# Side-chain replacements in a nanobody designed against an SCP2 domain-containing protein

Target, an SCP2 domain-containing protein from Pseudomonadota: MIEKLPELVNNNEALIRRGRWLNDVFLVEVGEIQYLVHVAAGRVECVETGPFVMPSWTFAIRGSEATWTRFWQSVPAPGDNDLFALRKTGEMTIEGNLKPFMANLIYVKEVLAMPRLLDDKT

Starting nanobody (VHH): EVQLVESGGRLVRTGGSLRLSCAASGDISGVNSMGWFRQAPGKEREVVAEIRTRTGRTWHADFVKGRFTISRDNAKNTVYLQMNSLKPEDTAVYYCAAFQLRPGGNSYYHWGQGTQVTVSS

The two are predicted to dock like this:
Amino acid sequence: MIEKLPELVNNNEALIRRGRWLNDVFLVEVGEIQYLVHVAAGRVECVETGPFVMPSWTFAIRGSEATWTRFWQSVPAPGDNDLFALRKTGEMTIEGNLKPFMANLIYVKEVLAMPRLLDDKT
Amino acid sequence: EVQLVESGGRLVRTGGSLRLSCAASGDISGVNSMGWFRQAPGKEREVVAEIRTRTGRTWHADFVKGRFTISRDNAKNTVYLQMNSLKPEDTAVYYCAAFQLRPGGNSYYHWGQGTQVTVSS
């Protein structure tokens, strides 16, 4: 899912433009598996897959495997479709330096929703 | 430390029913969900169902929807998986899991030992 982000994001010029001010590495944790997503001017340059020892990231988004499975449905149920709704119920955490996250919120939400387009996860 | 003990796995015929149980004990503070995973020989482990410990909200994978039901006995810290209309493809080791989601730290799955479910034709 997350490892496909370079392909999913970098072929979408409108999405790249929306994130043109984001130059950061953020962590996504799916159950026990961690990913580092490297963003340069709205492009996803690479995704590294854990395990990591003391990784460096600006902000992190964490959830269980089951929570991310619901979030990535093609048409997620209300409350499962939004990172802040999931944070409010304790199903996800969002932590670290939240300035770049909040400044690029729509971009980050759209990037993390891109795996919904994958055919083999329905 | 969280400890999980499953029970109830056995051999059943196609179309049969089975109820799995998982009792949680130890330091269960910070556990935000419990659930069931399964692993068939040569296959990846997959999530079957989840229940939220605070709200009781449930989720079921599409491949078991309408056949399996997760539930929880709040008084005993026990979760159940009621399995109906069993099929040979449901044959797997079933694991109880508890997820501790820790802001500012690594999140953890705690696993039971697993219980074998075998569905014969």
């Amino acid at each position: 899912m997350i490892e496909k982000l370079p392909e999913l994001v970098n072929n979408n010029e409108a999405l790249i433009r929306r994130g043109r001010w984001l130059n950061d590495v953020f962590l996504v944790e799916v159950g026990e598996i961690q990913y580092l997503v490297h963003v340069a001017a709205g492009r996803v340059e690479c995704v590294e897959t854990g395990p990591f020892v003391m990784p460096s990231w600006t902000f992190a988004i964490r959830g269980s495997e089951a929570t991310w499975t619901r979030f990535w449905q093609s048409v997620p149920a209300p409350g499962d479709n939004d990172l802040f709704a999931l944070r409010k119920t304790g199903e996800m955490t969002i932590e670290g330096n939240l300035k770049p996250f909040m400044a690029n919120l729509i971009y980050v939400k759209e990037v993390l929703a891109m795996p919904r387009l994958l055919d083999d996860k329905t | 430390e969280v400890q999980l003990v499953e029970s109830g796995g056995r051999l059943v015929r196609t179309g049969g029913s089975l109820r799995l149980s998982c009792a949680a004990s130890g330091d269960i503070s910070g556990v935000n969900s419990m659930g069931w995973f399964r692993q068939a020989p040569g296959k990846e482990r997959e999530v079957v169902a989840e229940i939220r410990t605070r709200t009781g909200r449930t989720w079921h994978a599409d491949f078991v929807k309408g056949r399996f039901t997760i539930s929880r006995d709040n008084a005993k810290n026990t979760v159940y998986l009621q399995m109906n209309s069993l099929k040979p493809e449901d044959t797997a080791v079933y694991y109880c899991a508890a997820f501790q989601l820790r802001p500012g730290g690594n999140s953890y799955y705690h696993w039971g030992q697993g219980t074998q479910v075998t569905v014969s034709s």

The site on the target combined a helical face (Glu65, Ala66, Thr67, Thr69 and Arg70), strand residues including Glu29, Gln34, Arg62, Gly63, Thr93 and Glu95, and loops bearing Gly31, Glu32, Ser64, Asp80 and Glu91. It was rich in acidic side chains, interspersed with small residues that left room for close packing. The starting nanobody met it mainly through CDR2 and CDR3, with further contacts from CDR1 and the framework.

All structures were computer models, and the effects on binding were predicted from them rather than measured. Residues were numbered sequentially along each chain, not by an antibody scheme. Each variant was compared with the baseline, the best design up to that point.

## Aromatic residues of CDR2 and CDR3

After Trp59→Asp, the binder was predicted to hold the target far more loosely than the starting baseline did. Trp59, in CDR2, had lain against target Ala66, Thr69 and Arg70, whereas the variant could not be placed reliably. A short carboxylate probably could not replace the broad indole surface on this helix, even with target Arg70 nearby as a possible charge partner. Trp59 was retained.

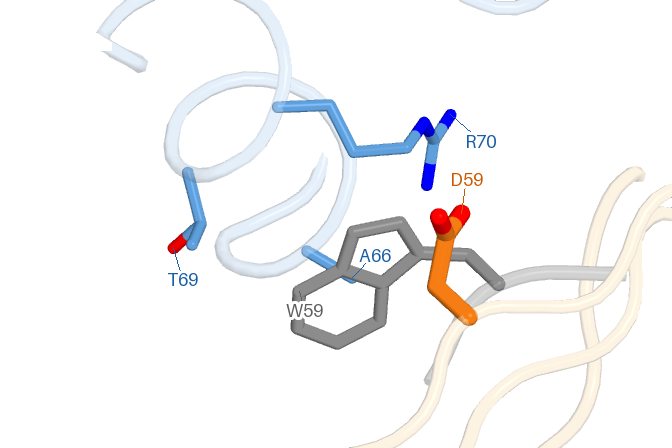
Trp59→Asp, with the old side chain in gray, the new one in orange, and target Ala66, Thr69 and Arg70 in blue. Only one of the repeated predictions is pictured each time, with dashes for its possible hydrogen bonds; the text counts only contacts that most of the models share.

For Phe99→Val, computed binding was much lower. The CDR3 phenyl ring had covered target Gly31, Gly63 and Ser64, and no dependable bound model emerged with valine. Glycines expose backbone against which a flat ring can rest, and the short, branched valine probably failed to reach this surface. The baseline kept Phe99.

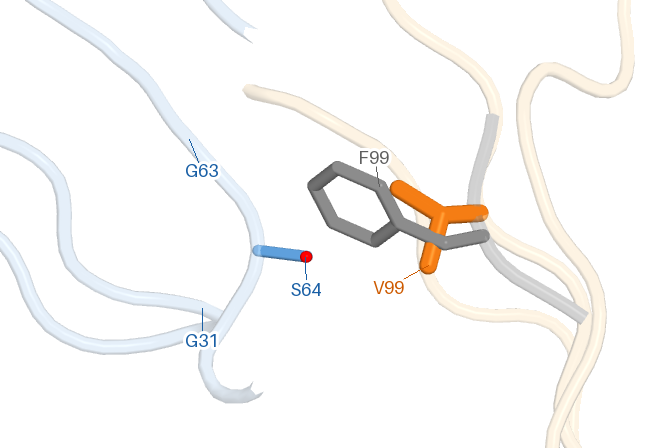
Phe99→Val beside target Gly31, Gly63 and Ser64.

Tyr109→Asn gave a large predicted loss in affinity. In CDR3, Tyr109 had rested on target Gly31 and Glu32 while hydrogen bonding to the backbone of target Glu65. The variant's binding mode was uncertain. Asparagine can also form hydrogen bonds, but it presumably lacked the reach and packing area of the phenol ring, and it was not adopted.

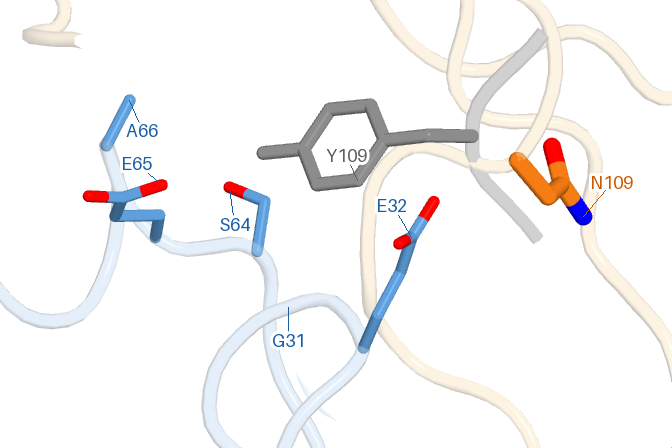
Tyr109→Asn overlaid on the baseline pose, with target Gly31, Glu32, Ser64, Glu65 and Ala66.

## Hydrogen-bonding side chains of the binding loops

With Ser107→Ala in place, the binder was expected to bind much worse. Ser107 of CDR3 had formed a hydrogen bond to Glu29 on a target strand, and the alanine variant yielded no well-defined complex. Because alanine differs from serine only by the missing hydroxyl, the result suggested that this small polar group mattered considerably. Ser107 stayed.

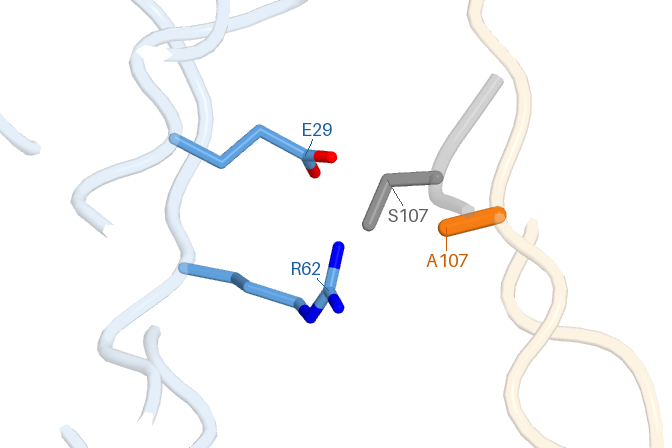
Ser107→Ala superimposed on the baseline pose, with target Glu29 and Arg62.

After Ser107→Asn, the modelled hold on the target was far looser than the baseline's. No trustworthy pose showed whether the amide could take over the serine's hydrogen bond to target Glu29. Asparagine is larger and places its donor farther from the backbone, so polarity without the matching geometry was apparently insufficient. The variant was set aside.

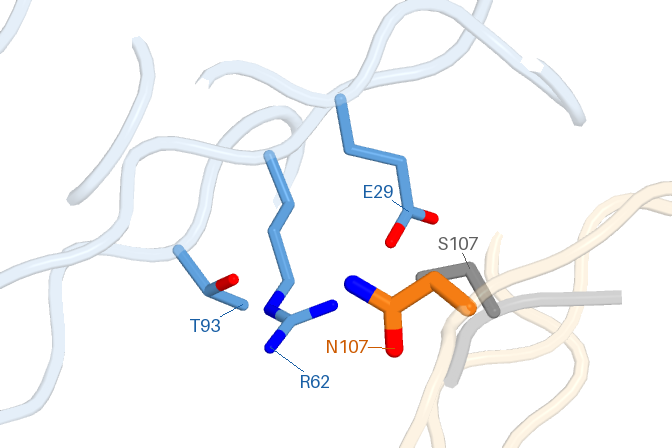
Ser107→Asn near target Glu29, Arg62 and Thr93.

For Tyr109→Trp, predicted binding fell sharply. The tyrosine's contacts with target Gly31, Glu32 and Glu65 gave way to an uncertain arrangement. Tryptophan preserved aromatic character, but its bulkier ring system has no terminal hydroxyl. Together with the asparagine result, this suggested that both shape and donor placement counted, and Tyr109 was kept.

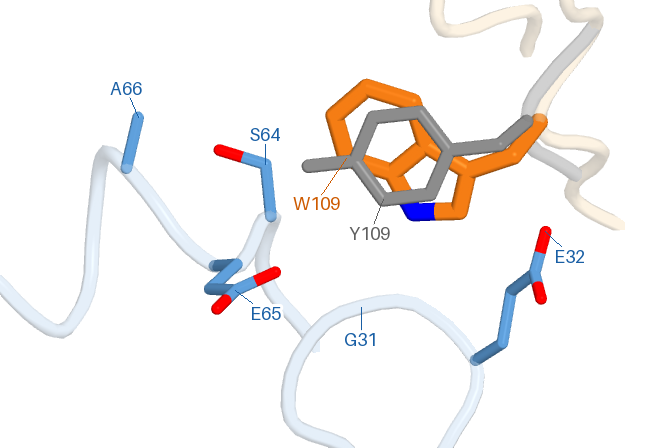
Tyr109→Trp overlaid on the baseline pose, with target Gly31, Glu32, Ser64, Glu65 and Ala66.

The prediction for Tyr109→Lys was a large loss in affinity. Although a positive charge might have complemented target Glu32 and Glu65, the variant could not be positioned with confidence. A flexible chain ending in an amine probably reproduced neither the flat packing nor the directed hydrogen bond of tyrosine. The baseline was unchanged.

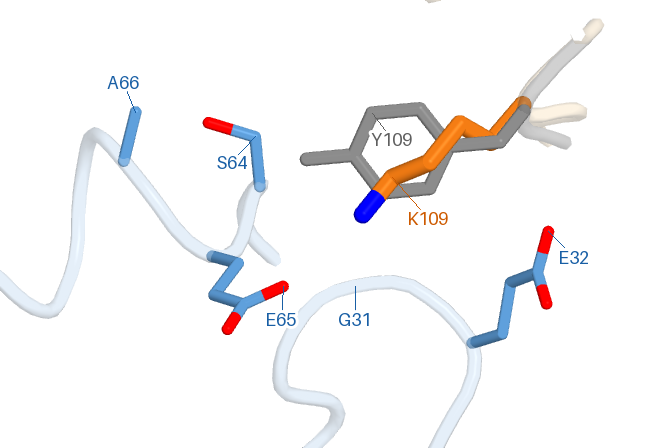
Tyr109→Lys laid onto the baseline pose, with target Gly31, Glu32, Ser64, Glu65 and Ala66.

With Arg52→Lys in place, modelled binding was much worse. Arg52 of CDR2 had hydrogen bonded to target Thr67 and had both packed against and formed a salt bridge with target Glu91, despite lying near the like-charged target Arg70. Lysine conserved the charge but gave no reliable complex, which implied a role for the reach or planar donor geometry of the guanidinium group. Arg52 was retained.

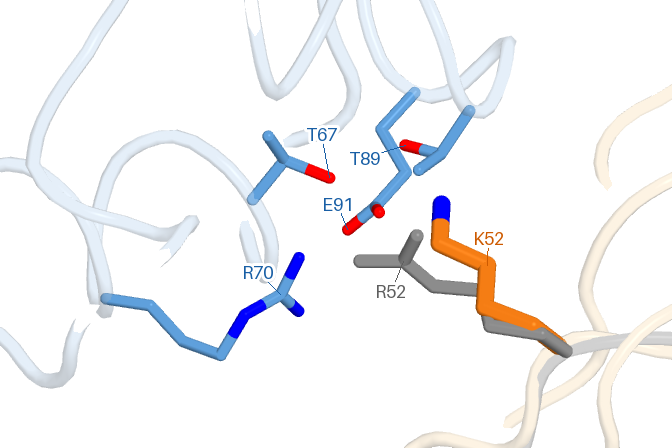
Arg52→Lys superimposed on the baseline pose, with target Thr67, Arg70, Thr89 and Glu91.

After Tyr109→Arg, the binder was predicted to grip the target far more weakly than the baseline did. Arginine offers length, a planar end group and hydrogen-bond donors, yet no convincing pose replaced the tyrosine's contacts with target Gly31, Glu32 and Glu65. As with asparagine, tryptophan and lysine, sharing some features of tyrosine seemed inadequate, and Tyr109 remained.

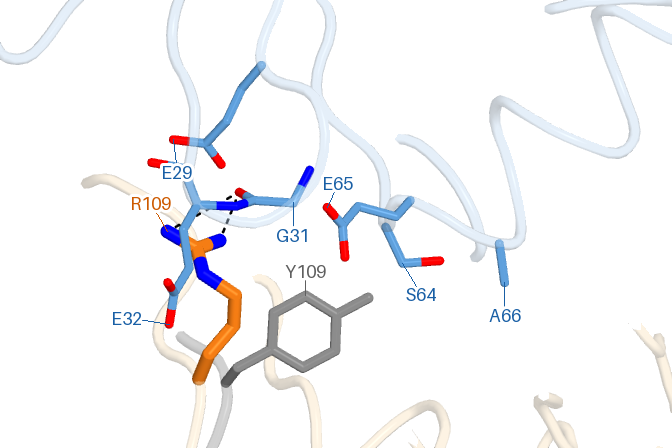
Tyr109→Arg among target Glu29, Gly31, Glu32, Ser64, Glu65 and Ala66.

For Ser107→Gly, computed binding was lower. Glycine removed the hydroxyl that had engaged target Glu29, and the bound arrangement was again uncertain. Loss of that hydrogen bond was a plausible cause, although the contacts did not explain why the penalty was milder than with alanine or asparagine. Serine was kept.

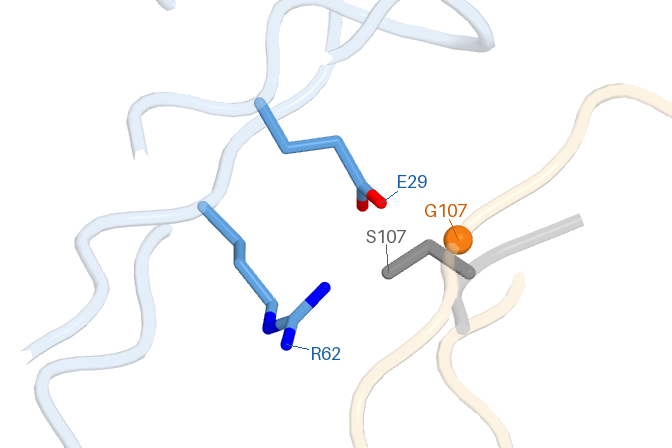
Ser107→Gly beside target Glu29 and Arg62.

## The CDR3 loop at the rim of the site

Gly105→Arg gave a large predicted gain in affinity. Both residues hydrogen bonded to target Arg62 through their own backbone, and the new side chain made no direct contact. Elsewhere, binder Arg52 gained a hydrogen bond to the backbone of target Thr89 and no longer lay close to target Arg70. Binder Asn106 exchanged its hydrogen bond to target Gln34 for packing, and binder Asn32 lost its bond to the backbone of target Gly90.

The local contacts did not account for the gain. Arginine may have restricted a flexible loop, or added long-range attraction to the acidic site. This variant became the baseline.

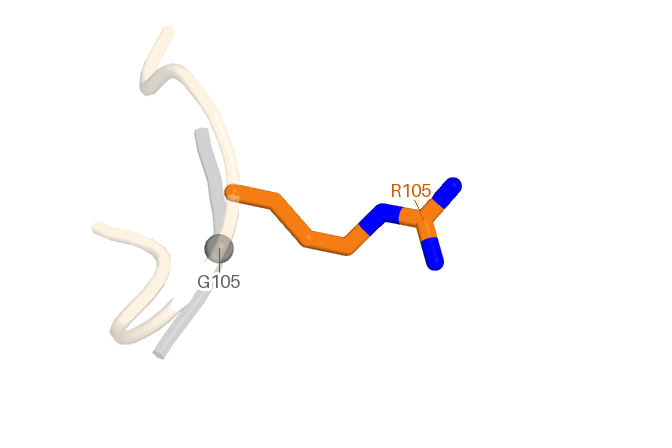
Gly105→Arg, with no target residue near enough to be drawn.

With Tyr108→Asp added to the new baseline, the binder was expected to bind much worse. Tyr108 had only grazed target Glu32, but aspartate placed a negative charge beside that carboxylate. Repulsion probably outweighed the hydrogen bonds gained from binder Asn32 to the target Gly90 backbone and from binder Asn106 to target Arg62. Even a marginal contact position thus appeared sensitive to charge, and Tyr108 was retained.

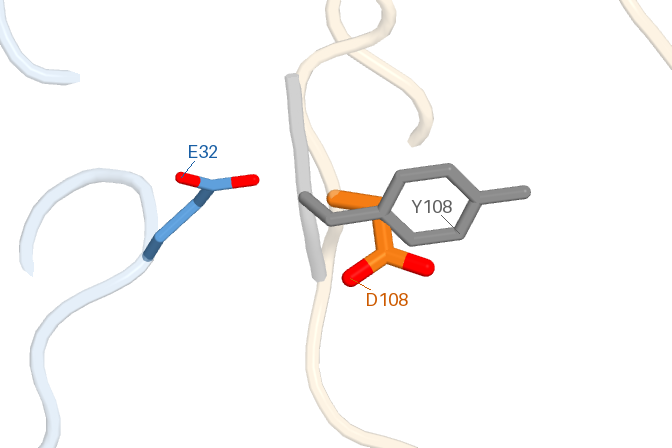
Tyr108→Asp next to target Glu32.

After Arg105→Gln, the predicted hold on the target was far looser than the baseline's. The binder shifted, and Gln105 merely brushed target Asn97, without the backbone hydrogen bond to target Arg62. Binder Arg52 also lost its bond to the target Thr89 backbone. Since glutamine would also restrict the loop more than glycine, the benefit of arginine probably involved its charge or particular shape. Arg105 was carried forward.

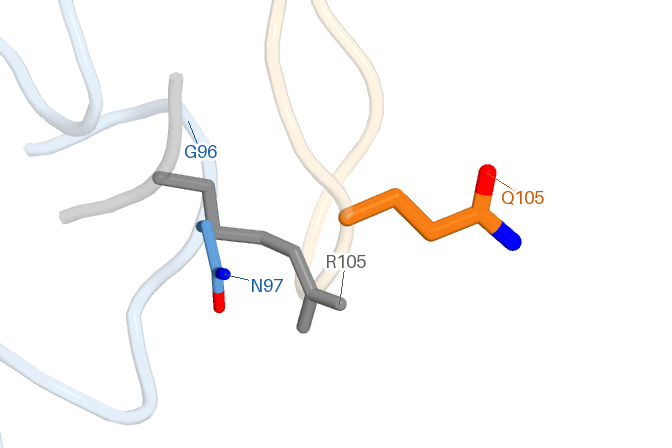
Arg105→Gln, with the baseline binder laid onto the variant's pose beside target Gly96 and Asn97.

## Contacts around target Ser64 and Glu29

For Glu50→Tyr, modelled binding was much lower. Glu50 of CDR2 had hydrogen bonded to target Ser64, packed against target Ala66 and formed a salt bridge with target Arg70. The variant had no credible bound model. Tyrosine removed the complementary charge and may also have crowded the helix, so this basic spot in an acidic site appeared to favor a carboxylate. Glu50 stayed.

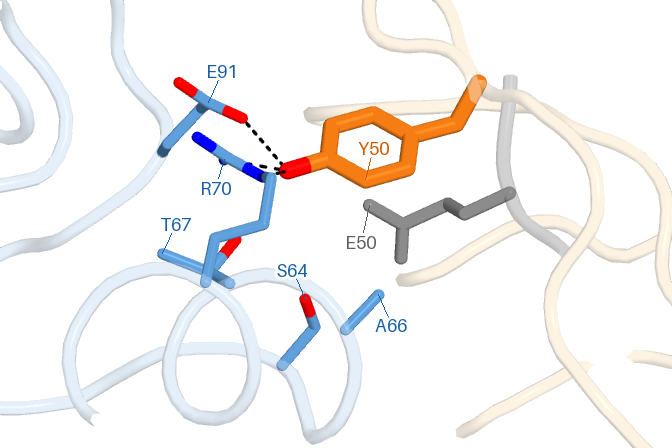
Glu50→Tyr with target Ser64, Ala66, Thr67, Arg70 and Glu91.

The computed outcome of Ser107→Lys was a large loss in affinity. In this baseline, Ser107 bonded to target Glu29 through both its backbone and its hydroxyl. Lysine could in principle pair with glutamate, but the variant's placement was unresolved. Its long side chain was probably incompatible with so close an approach, consistent with a preference for a compact donor. The replacement was dropped.

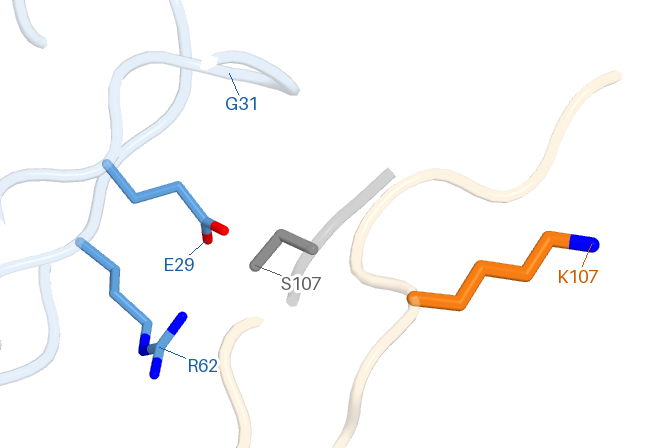
Ser107→Lys near target Glu29, Gly31 and Arg62.

With Phe99→Tyr in place, the binder was predicted to bind better. The ring kept its packing against target Gly31, Gly63 and Ser64, while the added hydroxyl hydrogen bonded to the backbone of target Gly63 and Ser64. Whereas valine had removed the ring, tyrosine preserved it and apparently made use of the polar groups on the same surface. This replacement was adopted.

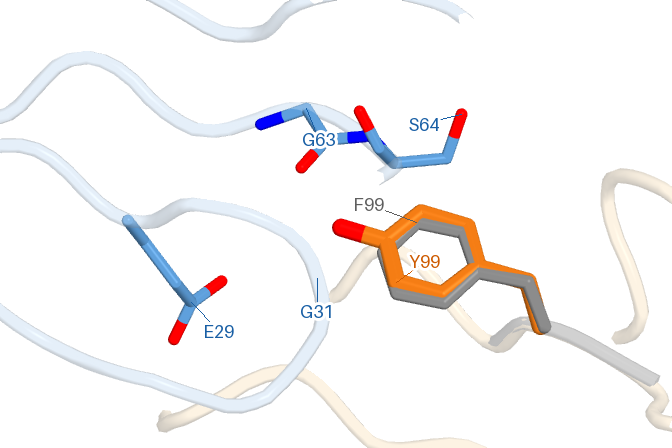
Phe99→Tyr beside target Glu29, Gly31, Gly63 and Ser64.

## The complete interface

The best design overall carried Phe99→Tyr/Gly105→Arg. It was predicted to bind far better than the starting nanobody, and its interface was modelled with confidence.

Final sequence: EVQLVESGGRLVRTGGSLRLSCAASGDISGVNSMGWFRQAPGKEREVVAEIRTRTGRTWHADFVKGRFTISRDNAKNTVYLQMNSLKPEDTAVYYCAAYQLRPGRNSYYHWGQGTQVTVSS

Framework residues supplemented the loops in this model. Binder Phe37 and Val47 lay against target Glu65 and Ala66, respectively, while target Glu32 formed a salt bridge with binder Arg45 and a hydrogen bond with binder Trp111. In CDR2, Arg57 paired with target Asp80 and Glu91. In CDR3, Leu101 and Pro103 covered target Thr93, and the Gly104 backbone bonded to target Glu95. These binder positions were not varied, so their individual importance remained untested.

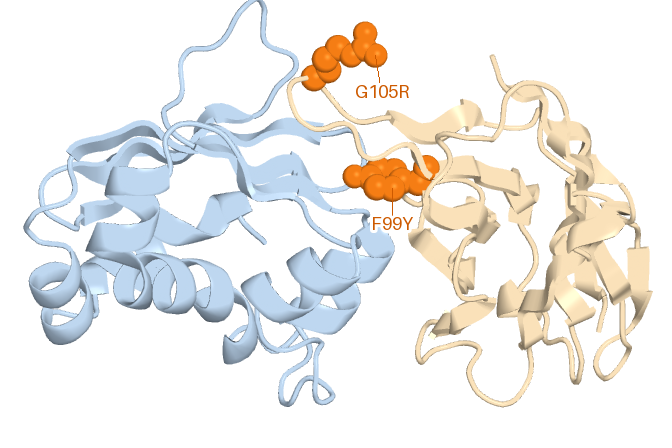
The final complex, with the target in pale blue, the binder in pale orange and the side chains introduced by Phe99→Tyr/Gly105→Arg as orange spheres.

The predictions favored a binder that laid aromatic rings over the target's small residues and exposed backbone: Trp59 on the helix, and Tyr99 and Tyr109 around target Gly31, with their hydroxyls reaching the main chain. They also favored closely matched polar groups on the binder, namely a compact Ser107 at target Glu29, an acidic Glu50 opposite target Arg70, and Arg52 beside target Thr89 and Glu91. Arginine was preferred to glycine or glutamine at binder position 105, although its side chain had no direct partner.

The models disfavored removing the rings at binder positions 59 and 99, placing an acid at position 108 beside target Glu32, and putting a bulky neutral ring at position 50. Positive charge alone was no guide on this acidic surface, since lysine at binder positions 52, 107 and 109 and arginine at 109 all greatly reduced predicted binding. Both predicted gains came from replacements that kept a position's existing contacts and added a new chemical group.